Biochemist: Which surface does the binder cover? The target is an RNA 2',3'-cyclic phosphodiesterase from Coriobacteriia, possibly just one domain of it, and the starting design is a 66-residue minibinder.

Target: MRTFIALELPDNFAAETAALARALHDHVDGRFMKPETYHLTLAFLGDIDERELGLAIEATDAACEGGWPIELSCTGLGTFGRKNDATLWLGIQINDPLAQLVFDLQGQLEARDVSYDAKMFKPHITLARRARIPRVALPDLPFPRAEYATRVTVFKSELSPEGAVYKPLHTVELG

Starting binder: QEEEEEEELFFLVEGKQFIFYKVNGKAKALVITPDGKKFFYDLDIPFDKDFFSKKYKYYVRYFLKR

A model of the two together, with the target as the first chain:
Amino acid sequence: MRTFIALELPDNFAAETAALARALHDHVDGRFMKPETYHLTLAFLGDIDERELGLAIEATDAACEGGWPIELSCTGLGTFGRKNDATLWLGIQINDPLAQLVFDLQGQLEARDVSYDAKMFKPHITLARRARIPRVALPDLPFPRAEYATRVTVFKSELSPEGAVYKPLHTVELG
Amino acid sequence: QEEEEEEELFFLVEGKQFIFYKVNGKAKALVITPDGKKFFYDLDIPFDKDFFSKKYKYYVRYFLKR
């Protein structure tokens, strides 16, 4: 099963992120994500079996033990990919608690021989795929106010004709 | 996975837009201010995996001071 571990967005932050995305709709062509899919990925595991899933859940519990809520503060927008086929994302400011959570999670996954994508951690929330960014000024945009995330969830990712569907498999509360 | 030819980087930070793109293997930057003025720069360094992954951050910081 295709699996990842992520911070869930607090309700107010998710709603304000949706408002940012709506403001972008008139200026950026692309396939905008449904707000219920917004998240900040901590670790991407790819396809894993039931045994590896059990170990990933244990790793998540261990990494989050005694953990505190994580501040989500926006840095701006960015993309990666091609000029006319880019992924548009909302950037999140790295901070010591977030960096520590990712470091601990990676250590706990490694201790259990659960593979994960070891790319450099760039905290972000995907807003749109197949985006085309205009070479003109964007308007003033309503960025989310900083909020604290309190939920770390192991998700199963499924593809459907309507896009990605994320099913929560296990959640740990911080703080 | 596999890189496509028309790679570019876009950022919006503190109201300024940054577009980094490739011309003849070299990195170029377009900076758009909030009032819509466009400024073009030749960075005179390769637009390669090292630029795409980390070096662009120096130029974002540099242009934010302008």

Structural biologist: It covers an exposed strand and neighbouring loops. The binder's first strand pairs with the target's backbone at Leu77 and Thr79, while its other strands cover the target loop from Arg135 to Leu138. Every structure and binding outcome here is computed, not measured.

Biochemist: The first step makes Q17R and I19T in the binder's second strand. Is predicted binding stronger or weaker?

Structural biologist: Much weaker. In the starting design, Gln17 hydrogen-bonds to the backbone of the target's Val136 and Leu138, and Ile19 rests against its Arg135. The variant cannot be placed reliably. Arginine may not reproduce the amide's bonds, and threonine offers less nonpolar surface, but the two effects can't be separated.

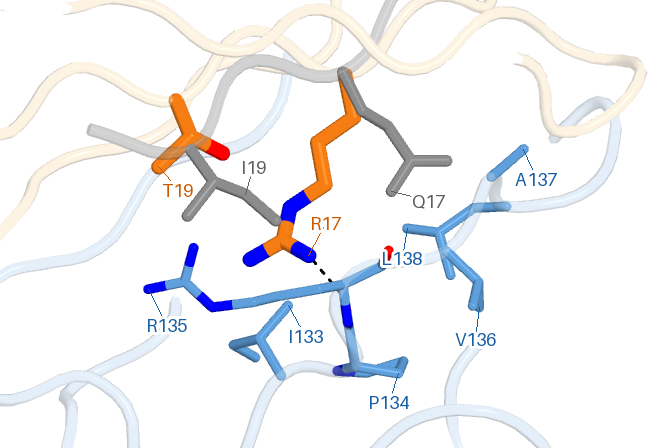
Q17R and I19T beside the target's Arg135 to Leu138, with old side chains gray, new ones orange and target residues blue. Each close-up shows one of several predicted models, with close polar atoms joined by dashes; the text counts only contacts that most of the models share.

Biochemist: Do F10N and L12Y, in the first strand, leave predicted binding unchanged?

Structural biologist: No, it falls sharply, with no dependable binding position. The original residues both make backbone bonds to the target's strand. Phe10 also lies against the target's Gly78, Thr79 and Ile133, and Leu12 against its Leu77 and Phe143. Trading a phenyl ring for a small polar amide could be costly, though this pair doesn't isolate it.

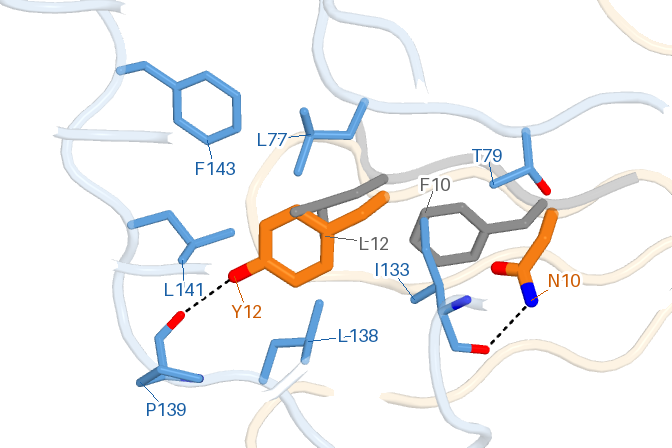
F10N and L12Y near the target's Leu77, Thr79, Ile133 and Phe143.

Biochemist: Would you keep or drop E8L, earlier in that strand?

Structural biologist: Drop it; predicted binding suffers. Glu8 lies against the target's Lys83 and forms a salt bridge with its Arg135. Leucine's placement is uncertain, but it can't supply the negative charge that probably suits this basic patch.

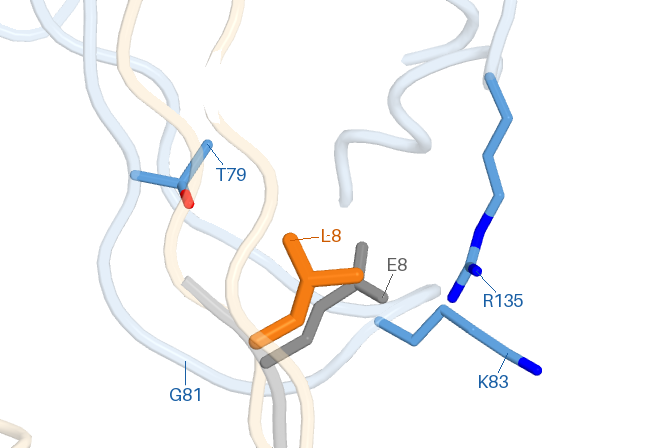
E8L with the target's Lys83 and Arg135.

Biochemist: Stronger or weaker with E7S and L9D, where the opening loop meets the strand?

Structural biologist: Weaker in the prediction, with no settled arrangement. Glu7 only grazes the target's Gly81 and Arg82, and Leu9 its Thr79, so contacts explain little. Aspartate is a poor strand former and might loosen the pairing.

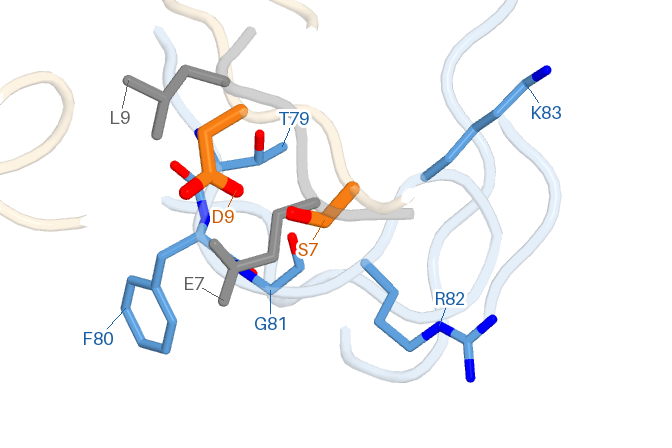
E7S and L9D, overlaid on the starting design's pose, near the target's Thr79, Gly81 and Arg82.

Biochemist: Does predicted binding stay put with L9S and F10Y, both in the first strand?

Structural biologist: No, it goes down, and the binder's position becomes uncertain. Tyrosine would bring a hydroxyl to where Phe10 meets the target's Ile133, while serine removes Leu9's nonpolar bulk. Either could be responsible.

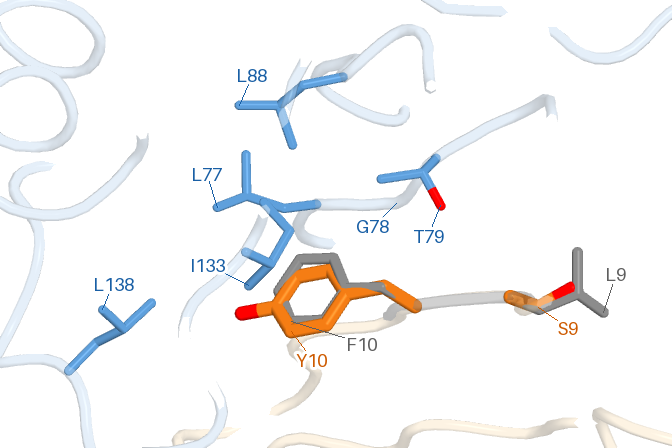
L9S and F10Y near the target's Thr79, Leu88 and Ile133.

Biochemist: Keep or drop E4D in the opening loop together with L12K?

Structural biologist: Drop them; predicted binding suffers badly, and no convincing complex emerges. Glu4 has no lasting target contact in the starting design, whereas Leu12 sits against the target's Leu77 and Phe143. I suspect the charge that lysine brings to that greasy patch, without being able to clear E4D.

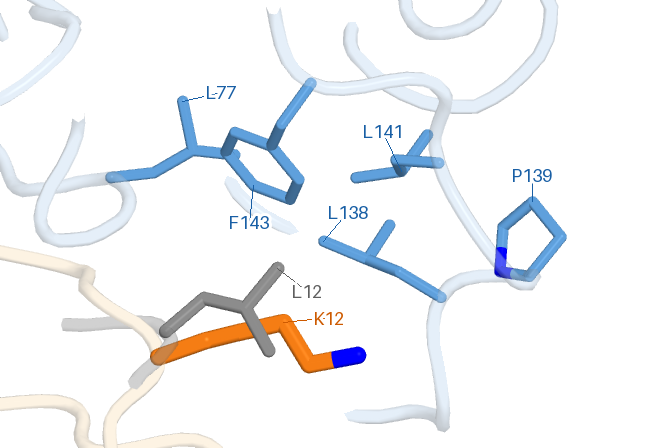
L12K, overlaid on the starting design's pose, near the target's Leu77, Leu141 and Phe143.

Biochemist: Which way does predicted binding move with E6D, in the same loop?

Structural biologist: It becomes much stronger, making this the current lead. Glu6 merely brushes the target's Arg82 and Lys83. Asp6 settles against Arg82 and makes a backbone-to-backbone hydrogen bond with Lys83. The binder's Glu4 also gains salt bridges to the target's Lys83 and Arg135, and its Lys38 now touches the target's Val136. Since the charge is the same, the shorter side chain probably lets the acidic loop fit closer.

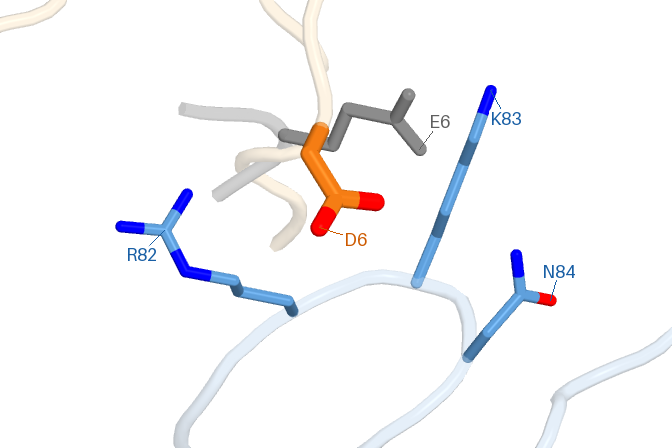
E6D beside the target's Arg82, Lys83 and Asn84.

Biochemist: Does Y21R, in the second strand, leave the current lead's predicted binding unchanged?

Structural biologist: No, it drops steeply, and the variant has no trustworthy placement. Tyr21 only skims the target's Arg135. A new positive charge there might repel it, or the tyrosine may support the binder's own fold.

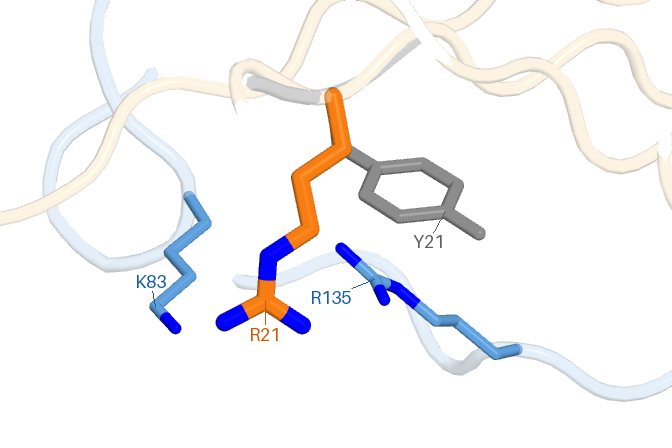
Y21R, overlaid on the current lead's pose, near the target's Lys83 and Arg135.

Biochemist: Would you keep L12Y paired with S53E, in the first helix?

Structural biologist: Keep them; predicted binding improves, and the current lead now carries both alongside E6D. Tyr12 retains leucine's backbone bond and contacts with the target's Leu77 and Phe143, and reaches its Leu138 and Leu141 too, although the binder's Asp6 no longer rests on Arg82. Position 53 has no steady target contact before or after. The ring probably covers the hydrophobic patch better, but neither substitution is tested alone. This also points suspicion at F10N in the earlier pair.

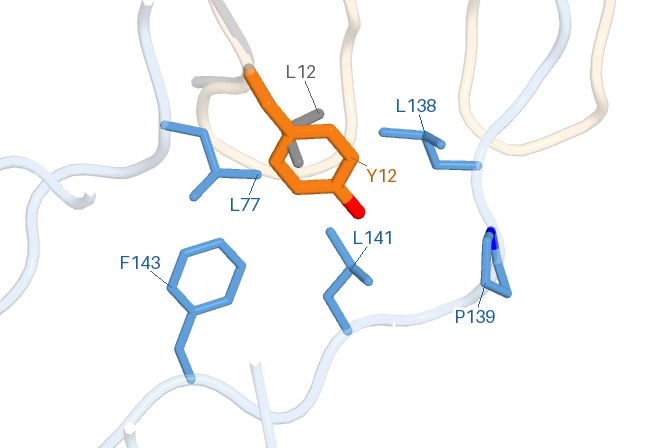
L12Y among the target's Leu77, Leu138, Leu141 and Phe143.

Biochemist: Stronger or weaker with Y21W plus K49L, in the first helix?

Structural biologist: Much weaker, as modelled. Trp21 presses against the target's Arg135 more than tyrosine does, Leu49 grazes its Gly81 where lysine had no steady contact, and the binder's Glu53 gains a salt bridge to its Lys122. But the binder's Phe11 loses contact with Gly78, and its Lys38 with Val136, so the fit may have shifted unfavorably.

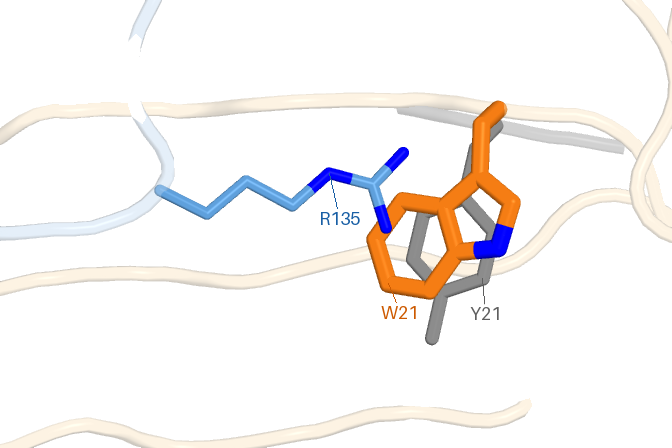
Y21W next to the target's Arg135.

Biochemist: Does K57H, in the second helix, leave predicted binding unchanged?

Structural biologist: Yes, essentially. Neither lysine nor histidine there holds a contact with the target, so the current lead stays.

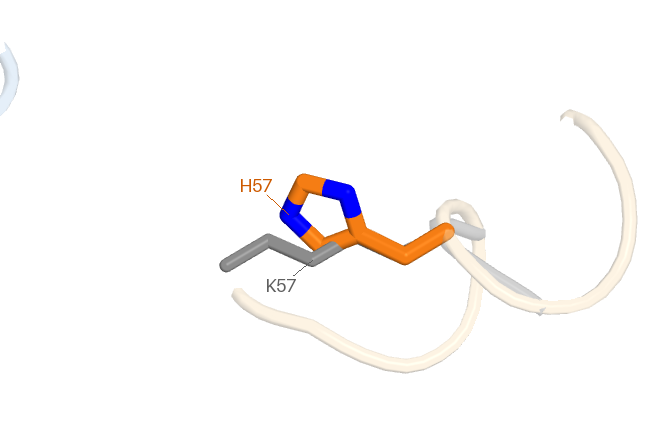
K57H, with no target residue close enough to draw.

Biochemist: Keep or drop Y21W on its own?

Structural biologist: Drop it; predicted binding suffers, though less than with K49L added. The larger ring again turns a light touch on the target's Arg135 into a fuller contact. That doesn't explain the loss, and more contact evidently needn't mean a better design.

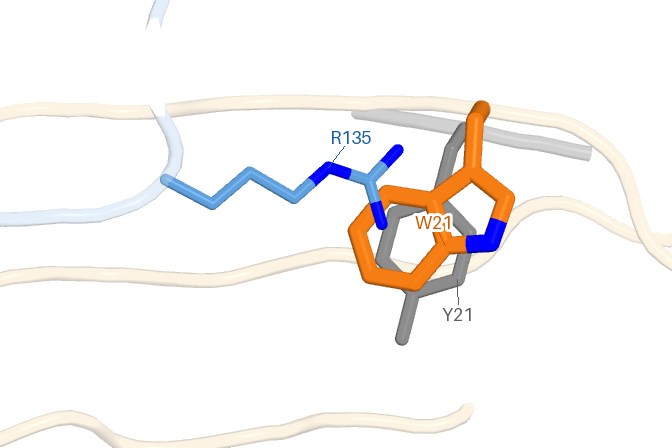
The single substitution Y21W beside the target's Arg135.

Biochemist: Is predicted binding stronger or weaker with E14K, in the loop after the first strand, plus K57H?

Structural biologist: Neither; about equal. Neither position engages the target before or after, which probably explains why even a charge reversal passes unnoticed. We don't carry them forward.

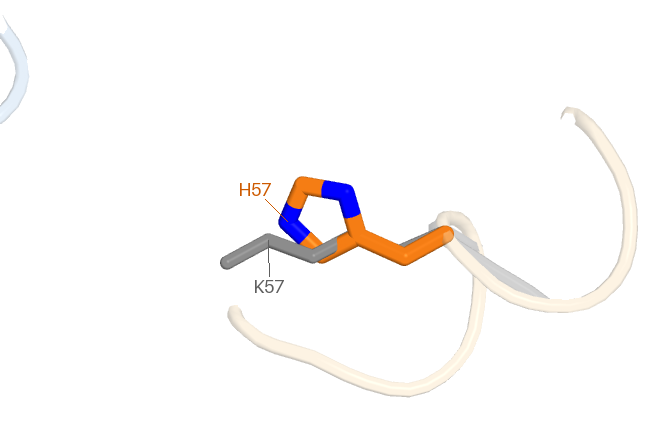
K57H from the E14K and K57H pair, with no target residue in drawing range.

Biochemist: Does N24K, in the loop after the second strand, change the prediction?

Structural biologist: No, it's about the same. Both asparagine and lysine lack a steady target contact, and the current lead keeps Asn24.

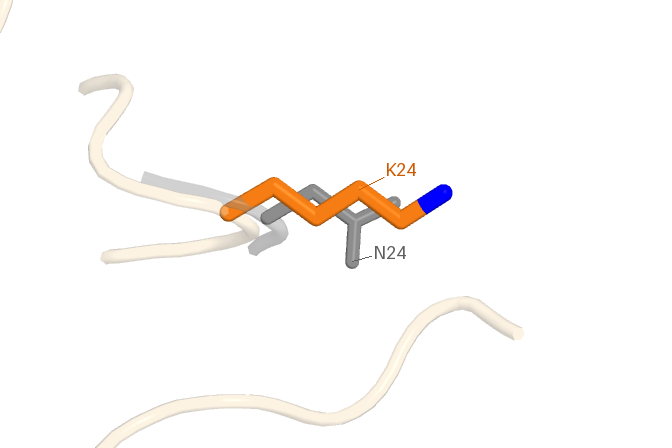
N24K, with no target residue near enough to show.

Biochemist: Would you keep Y21W combined with R61E, in the second helix?

Structural biologist: Drop them; predicted binding declines. Trp21 now only skims the target's Arg135, as tyrosine does, and position 61 stays uninvolved. The binder's Tyr12 gains a hydrogen bond to the backbone of the target's Pro139, but its Glu4 loses the salt bridges to Lys83 and Arg135, and its Lys38 slips off Val136. Those losses may contribute, though Y21W is unfavorable even alone.

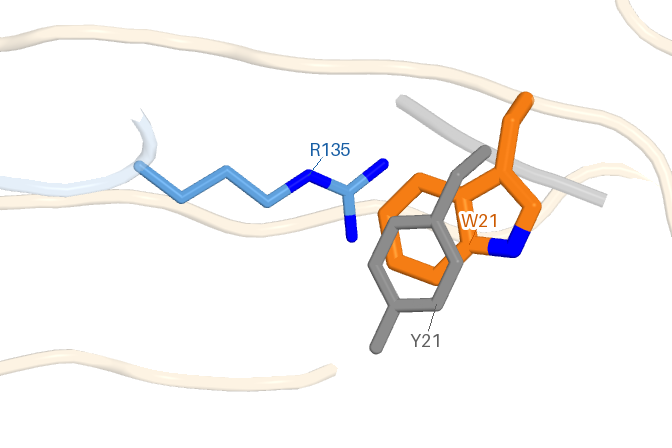
Y21W from the Y21W and R61E pair, beside the target's Arg135.

Biochemist: So which design comes out best?

Structural biologist: The one carrying E6D, L12Y and S53E. Its predicted binding is far stronger than the starting design's, and its interface is modelled with confidence.

Final binder: QEEEEDEELFFYVEGKQFIFYKVNGKAKALVITPDGKKFFYDLDIPFDKDFFEKKYKYYVRYFLKR

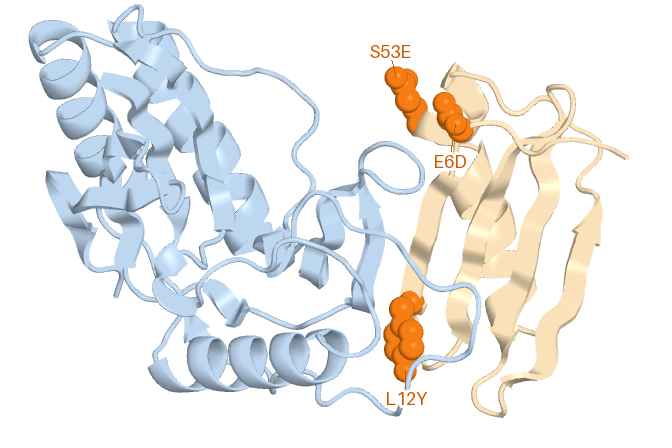
The final complex, with the target pale blue, the binder pale orange and side chains that differ from the start as orange spheres.

Biochemist: What does this target want from a binder?

Structural biologist: The predictions favor a strand paired with the target's Leu77 and Thr79 and lined with aromatic side chains. The binder's Phe10 meets the target's Leu88 and Ile133, its Phe11 meets Trp89, and its Tyr12 covers Leu77, Leu138, Leu141 and Phe143. They also favor an acidic stretch facing the target's Lys83 and Arg135, with glutamates at binder positions 4 and 8 and the shorter aspartate at 6. Along the target's Arg135 to Leu138 loop, the binder's Gln17 and Lys38 bond to the backbone, while its Ile19, Leu30 and Ile32 supply nonpolar contact.

The predictions argue against removing the charge at binder position 8, or replacing Tyr21 with arginine or tryptophan. On the less direct evidence of paired substitutions, avoid more polar residues at 9 and 10, lysine at 12, and changing Gln17 and Ile19 together. The substitutions tried at 14, 24 and 57, away from the interface, make little predicted difference.